Engineer: The target is a DUF402 domain-containing protein from an Anaerolineales bacterium.

Target sequence: MRPRATAQSWRIKPMPAQTHALLIAGTYSSQEMQQIALGFIPVDQQDRWFLYFADGWLHVHRSWTGTCIFQLQLTPAEDGGFQTETLIVNRDPAEYRMTDDEYNVALVSYLIDHLLLNRFAELPLPGKMSDADAARHRQHVMGSKPGGSIRLNIVNGQ

Starting minibinder: MSRREEIKRELRRIYRELERILRDLRRTRGSRELIEAIEELLESIREFLEEPPGSDSFEEYYREEDDDTFEYIKWKSREVRREYERLR

A model of the two together, with the target as the first chain:
């Protein structure tokens, strides 16, 4: 079981005052929530997301800027699982300019499935894209190809 | 000038600095591990610099991702330079 992420696990910025909130419907089983609650601490230098769960909220950050992109509220359900309620999206144009609600819901769902639940999921695209633009999209959102044969001991926030 | 072009200007500067270090390490038979780390970082920078321009909306959508990539490259470049100075 991977180590549990906390707000102190990585260098982060607070969510700014300019936000947009949506209500989204979704559920996670108790087993899924056990994995979601662990969050995700970047391991590879190319890991571009840091996620932690605290006080009913999943916080979603970019690794190297520390920018908080999403906060997703998860509340207990009677069956021992959890349900999604509010998704808060960063709307400070100096920090995050993607305002497509459908895309942002798909992206946070992708990050949960891919990074926290270890499931195959397709990275969402913000509208129609050429194959070349779609390839660039993946590099920009999830990072470039893996690093080489060497790793320097590097800790974000040093 | 767009934010992406500002980043490219700084990446070209970083690229030239790393090339100088790489040439010195190759000439002096320096650390193979550091050479490989620099070569990988130069490739990442080249990929950013040589990426064809997208649409205006593409650039607008990915400003944060471009900034995140730039922060990574700056941080990695500092680690490489620190290691180079330590080994000299």
């Amino acid at each position: 079981m991977r180590p549990r992420a906390t707000a102190q696990s990585w260098r982060i910025k607070p969510m700014p005052a300019q936000t947009h909130a949506l209500l989204i419907a979704g559920t996670y089983s108790s087993q899924e929530m056990q994995q979601i609650a662990l969050g995700f601490i970047p391991v590879d230098q190319q890991d571009r997301w840091f996620l932690y769960f605290a006080d009913g909220w999943l916080h979603v950050h970019r690794s190297w800027t520390g920018t908080c992109i999403f906060q997703l509220q998860l509340t207990p359900a009677e069956d021992g699982g959890f349900q999604t309620e509010t998704l808060i999206v960063n709307r400070d144009p100096a920090e995050y300019r993607m305002t497509d609600d459908e895309y942002n819901v798909a992206l946070v769902s992708y990050l949960i499935d891919h990074l926290l639940l270890n499931r195959f999921a397709e990275l969402p695209l913000p509208g129609k894209m050429s194959d070349a633009d779609a390839a660039r999209h993946r590099q920009h959102v999830m990072g470039s190809k893996p690093g080489g044969s060497i790793r320097l001991n590097i800790v974000n926030g040093q | 000038m767009s934010r992406r072009e500002e980043i490219k200007r700084e990446l070209r500067r970083i690229y030239r600095e790393l090339e100088r270090i790489l040439r010195d390490l190759r000439r002096t038979r320096g650390s193979r591990e550091l050479i490989e780390a620099i070569e990988e970082l130069l490739e990442s920078i080249r990929e950013f610099l040589e990426e064809p321009p997208g649409s205006d909306s593409f650039e607008e959508y990915y400003r944060e991702e471009d900034d995140d990539t730039f922060e990574y490259i700056k941080w990695k470049s500092r680690e490489v330079r620190r290691e180079y100075e330590r080994l000299r």

Analyst: Every structure and binding effect here is a computed prediction, not a measurement.

Engineer: Rank asparagine in place of the binder's Glu47, plus histidine in place of Tyr72, against the starting design.

Analyst: The start is predicted to bind more strongly. His72, in helix 3, still touches target Gln45 and Trp64 and adds a hydrogen bond to Gln45. However, position 47 loses its faint contacts, and two binder contacts with target Thr65 disappear.

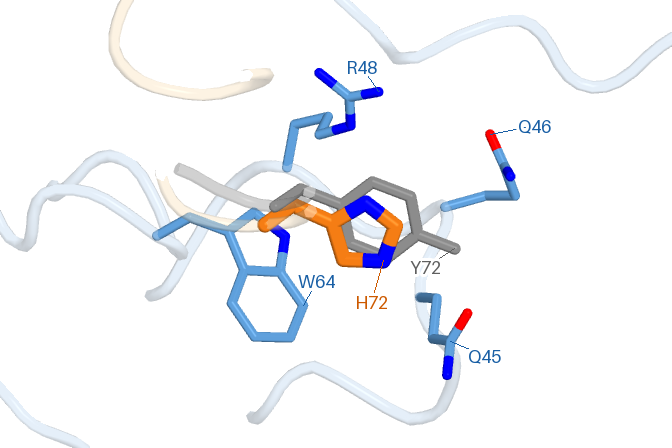
Histidine in place of Tyr72 near target Gln45 and Trp64, with the old side chain gray, the new orange and the target blue. Dashes in these pictures mark polar contacts in a single prediction; only those that persist from model to model count as bonds in the text.

Engineer: Which way do threonine in place of Arg4, methionine in place of Asp68 and Glu79, and valine in place of Trp75 push binding?

Analyst: Sharply downward in the prediction, with no reliable pose. Asp68 pairs with target Arg62 and hydrogen-bonds to the backbone of target Trp64 and Thr65. Uncharged methionine cannot reproduce that, though the other substitutions may contribute.

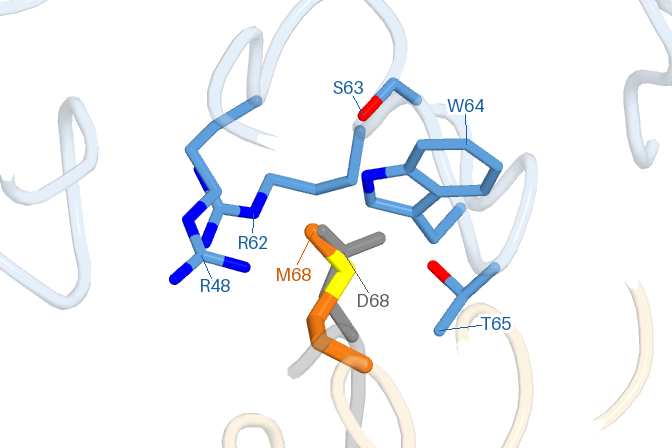
Methionine in place of Asp68 near target Arg62, Trp64 and Thr65.

Engineer: Is the target held more firmly with asparagine in place of Glu33, lysine in place of Tyr61, glutamate in place of Tyr62 and proline in place of Glu71?

Analyst: No, far less firmly in the model, which again finds no convincing pose. The tyrosine rings meeting target Met98 and His137 give way to charges, and proline may disrupt helix 3.

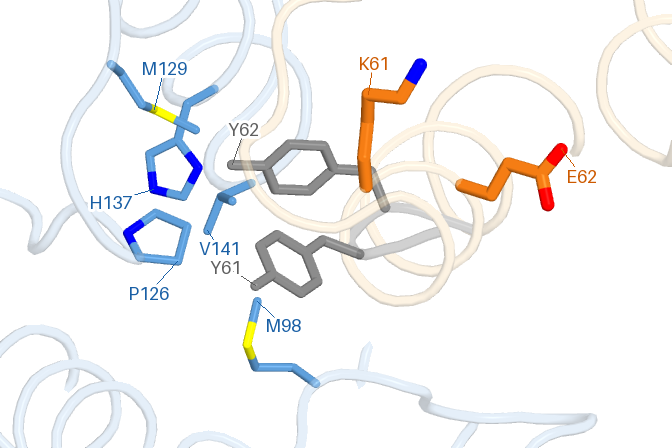
Lysine and glutamate in place of Tyr61 and Tyr62, overlaid on the earlier pose near target Met98 and His137.

Engineer: Would glutamine in place of Glu40, glutamate in place of Asp68 and histidine in place of Tyr72 be an upgrade?

Analyst: More of a predicted wash. Glu68 keeps the salt bridge to target Arg62 but loses the backbone bonds. The binder shifts, gaining hydrogen bonds to target Gln45 and Asp133 while losing those to His137 and His140.

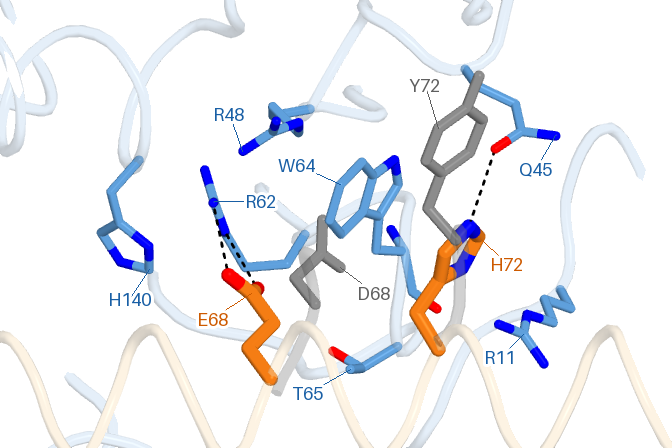
Glutamate in place of Asp68 and histidine in place of Tyr72 near target Gln45, Arg62 and Trp64.

Engineer: How does phenylalanine in place of Tyr62, with alanine in place of Glu65 and Glu79, rank?

Analyst: The running best, still the start, is predicted stronger. Phe62 rests against target His137 but lacks the hydroxyl to hydrogen-bond with it, and little Ala65 no longer reaches target Val141.

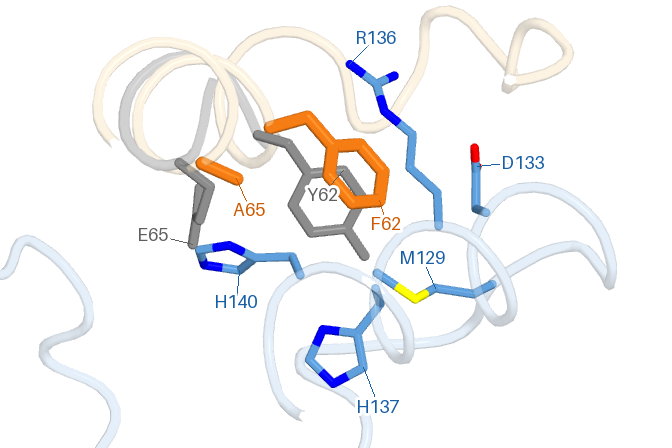
Phenylalanine in place of Tyr62 and alanine in place of Glu65 near target His137 and His140, with the old binder overlaid on the new pose.

Engineer: Where do valine in place of Ser44 and Glu64, and glutamate in place of Asp68, take binding?

Analyst: Upward, by prediction, so this mutant becomes the running best. Val44 brings a nonpolar surface from helix 2 to target Trp64. Val64 trades a salt bridge with target Arg62 for contact with Arg97, while Glu68 still pairs with Arg62. The added nonpolar packing plausibly helps.

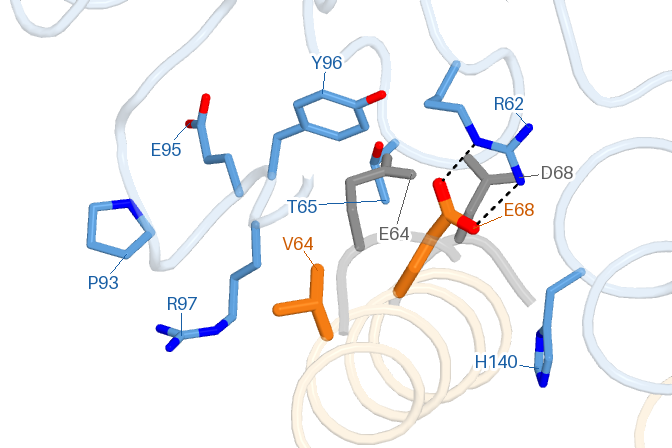
Valine in place of Glu64 and glutamate in place of Asp68 near target Arg62, Thr65 and Arg97.

Engineer: Does the grip tighten with arginine in place of Glu51, proline in place of Glu60 and methionine in place of Asp66?

Analyst: No, the predicted grip is far looser, and the pose changes. All three acids form salt bridges, Glu51 and Asp66 with target Arg136 and Glu60 with target Arg97. Losing them together probably costs heavily.

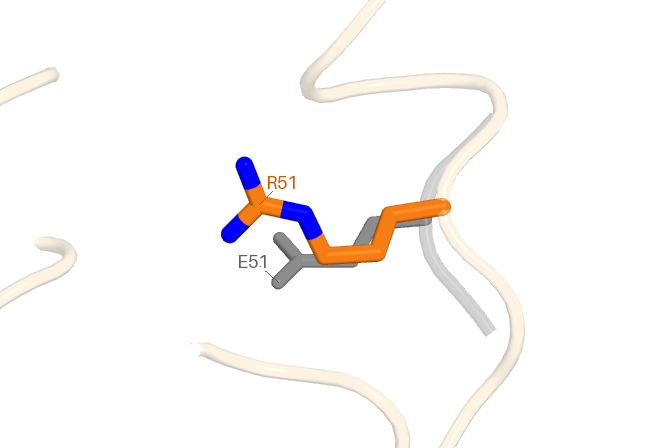
Arginine in place of Glu51, with the old binder overlaid on the new pose and no target residue close enough to draw.

Engineer: Suppose we put glutamine in place of Arg4, asparagine in place of Glu65 and tryptophan in place of Glu68. An upgrade?

Analyst: No, a large predicted downgrade, without a dependable pose. Target Arg62 loses its acidic partner, and bulky tryptophan may fit poorly there.

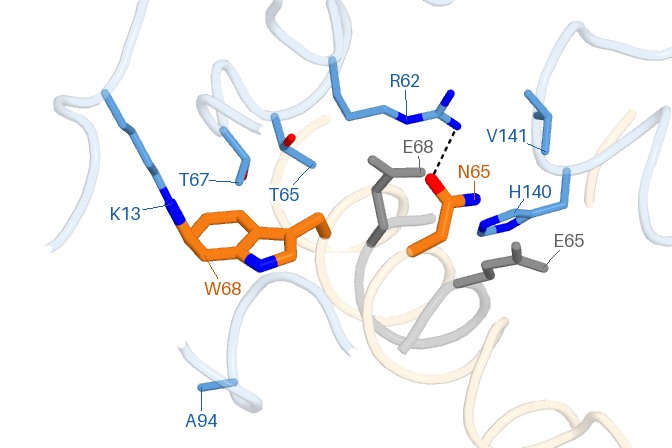
Tryptophan in place of Glu68 and asparagine in place of Glu65 near target Arg62, Thr65 and His140.

Engineer: Rank aspartate in place of Glu51, valine in place of Phe58 and serine in place of Thr69.

Analyst: The running best is predicted much stronger. Asp51 still pairs with target Arg136, but Val58 cannot reach target Met129 as the ring does. The binder shifts and loses its bridge to target Arg62, so these conservative-looking changes reach beyond their own positions.

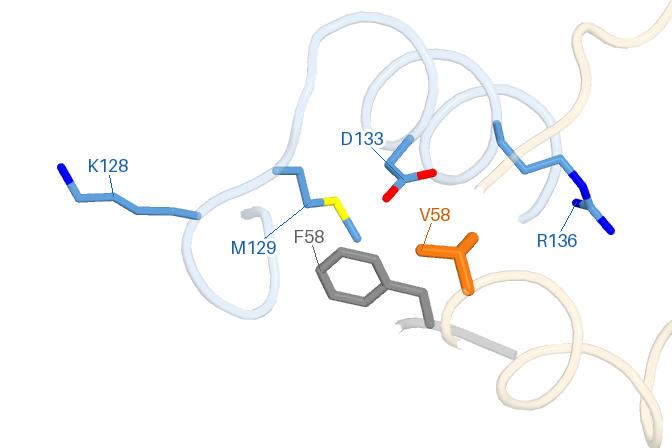
Valine in place of Phe58 near target Met129, Asp133 and Arg136.

Engineer: Which direction for tyrosine in place of Glu47 and Pro52, valine in place of Glu51 and isoleucine in place of Tyr72?

Analyst: Downward, the model says. Tyr47 finds new contacts with target Trp64 and Gln139, but Val51 gives up the bridge to target Arg136, and Ile72 only grazes Trp64, where a flat ring probably fits better.

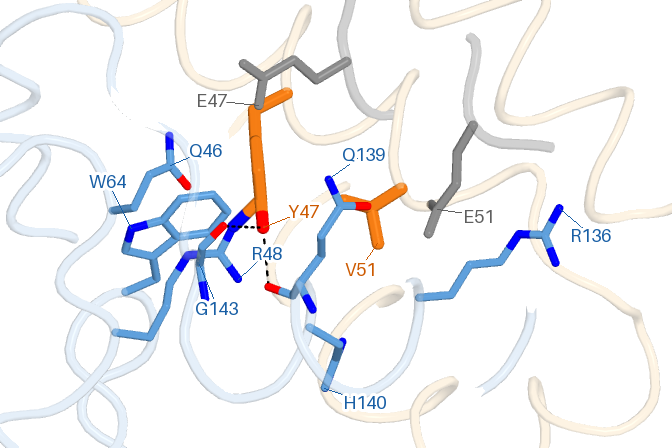
Tyrosine in place of Glu47 and valine in place of Glu51 near target Trp64, Arg136 and Gln139.

Engineer: Is binding firmer with glutamine in place of Arg4 and Glu71, leucine in place of Glu47 and glutamate in place of Asp66?

Analyst: No, it is expected to be less firm. Glu66 preserves the bridge to target Arg136, but leucine cannot make Glu47's hydrogen bond to target Ser144. Both binder Phe58 and Tyr72 lose some packing as the pose shifts.

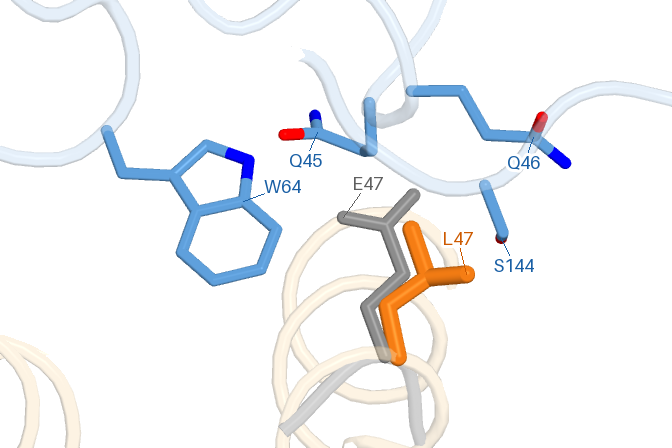
Leucine in place of Glu47 near target Trp64 and Ser144, with the old binder overlaid on the new pose.

Engineer: Would serine in place of Arg4, histidine in place of Tyr72 and methionine in place of Glu79 improve things?

Analyst: No, a computed downgrade. Ser4 removes a like-charge encounter with target Arg136, and His72 hydrogen-bonds to target Gln45. Apart from slightly reduced packing, the contacts offer little explanation.

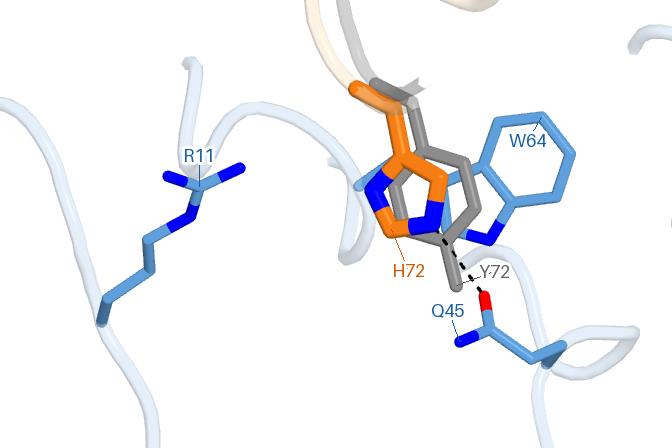
Histidine in place of Tyr72 near target Arg11, Gln45 and Trp64.

Engineer: Rank proline in place of Gly54, tyrosine in place of Phe58, alanine in place of Tyr62 and histidine in place of Tyr72.

Analyst: The mutant is predicted stronger and becomes the running best. Pro54 leans on target Arg136 and may stiffen the loop. Tyr58 keeps its contact with target Met129, spreads onto Arg136 and hydrogen-bonds to His137, perhaps compensating for Ala62, which makes no steady contact. His72 also appears in weaker mutants, so it cannot simply take the credit.

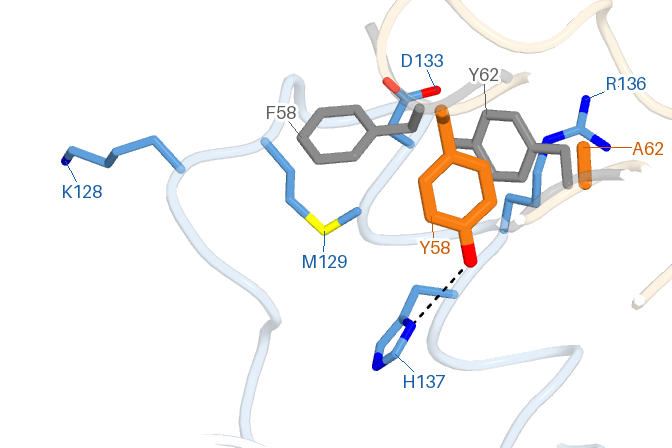
Tyrosine in place of Phe58 and alanine in place of Tyr62 near target Met129, Arg136 and His137.

Engineer: Which way does binding move with arginine in place of Glu51, Glu60 and Trp75, and leucine in place of Glu71?

Analyst: Predicted binding stays put, so nothing carries forward. Bridges to target Arg136, Arg97, Arg11 and Lys13 vanish, and like charges meet. New hydrogen bonds involving backbone atoms and a restored bridge from binder Asp66 to Arg136 may offset that.

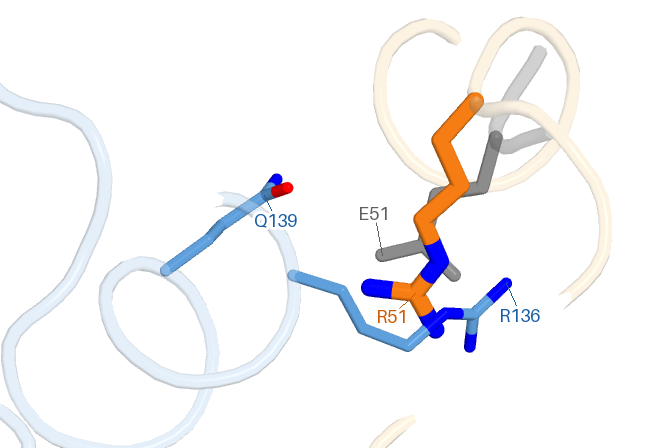
Arginine in place of Glu51 near target Arg136 and Gln139.

Engineer: Do glutamine in place of Glu65 and valine in place of Ile73 leave the target bound more firmly?

Analyst: Yes, more firmly in the prediction, and both carry forward. Gln65 sheds a charge but still lies against target His140, while position 73 has no steady target contact either way. The contacts do not explain the gain.

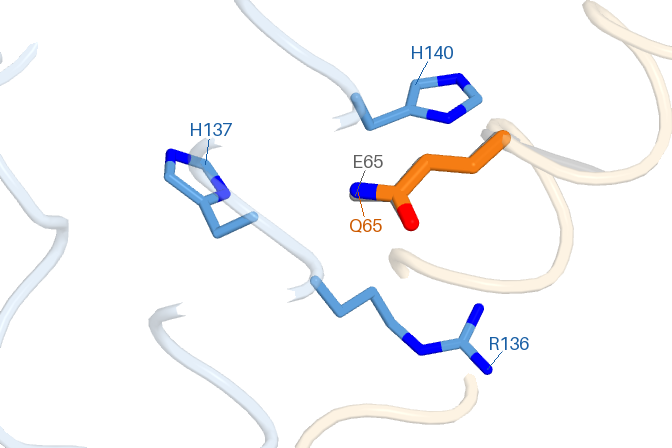
Glutamine in place of Glu65 near target Arg136, His137 and His140.

Engineer: Is leucine in place of Glu51, methionine in place of Gln65 and tyrosine in place of Trp75 an upgrade?

Analyst: A predicted wash. Leu51 touches target Arg136 without a salt bridge, which binder Asp66 supplies instead. Met65 keeps contact with target His140, while the smaller Tyr75 loses target Trp64.

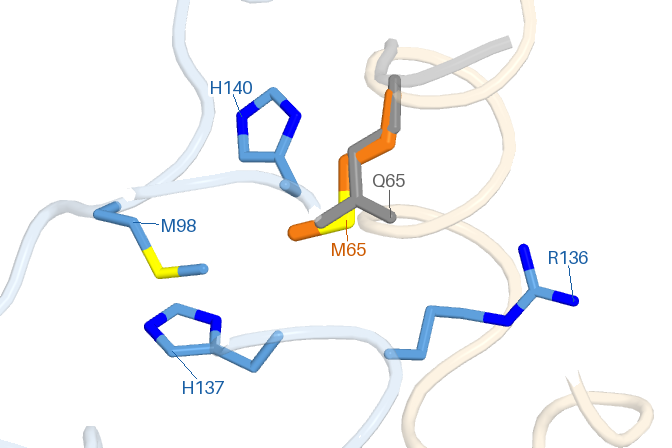
Methionine in place of Gln65 near target His137 and His140.

Engineer: Which design is best overall?

Analyst: The mutant that adds Gln65 and Val73, predicted to bind far better than the start: MSRREEIKRELRRIYRELERILRDLRRTRGSRELIEAIEELLEVIREFLEEPPPSDSYEEYARVQDDETFEHVKWKSREVRREYERLR

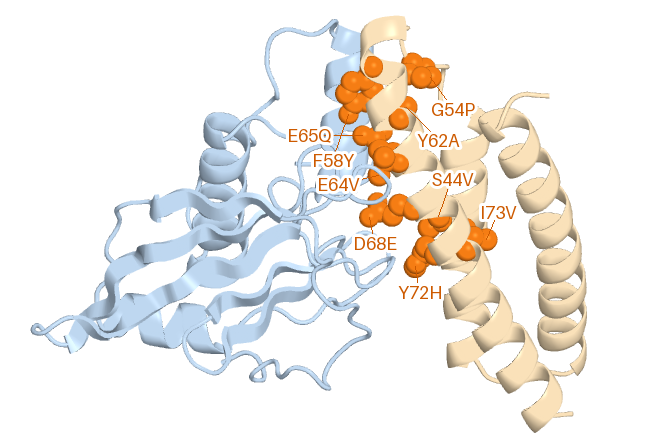
The final complex, with the target pale blue, the binder pale orange and side chains that differ from the start as orange spheres.

Engineer: What does this target want from a binder?

Analyst: The predictions favor an interface carried by helix 3 and the preceding loop. That means an acid at binder position 68 for target Arg62, and aromatic rings at 58 and 61 for target Met129, His137 and Met98. Val44 and a ring at 72 suit target Trp64, while Pro54 and Val64 lie against target Arg136 and Arg97. Acids at 51, 60 and 71 complement the target's positive charges, though they can be traded away when other contacts compensate.

The predictions disfavor mutants that remove the acid at 68, shrink the ring at 58, put proline in helix 3 or strip both acidic partners from target Arg136. Because the substitutions come in groups, each preference remains an inference.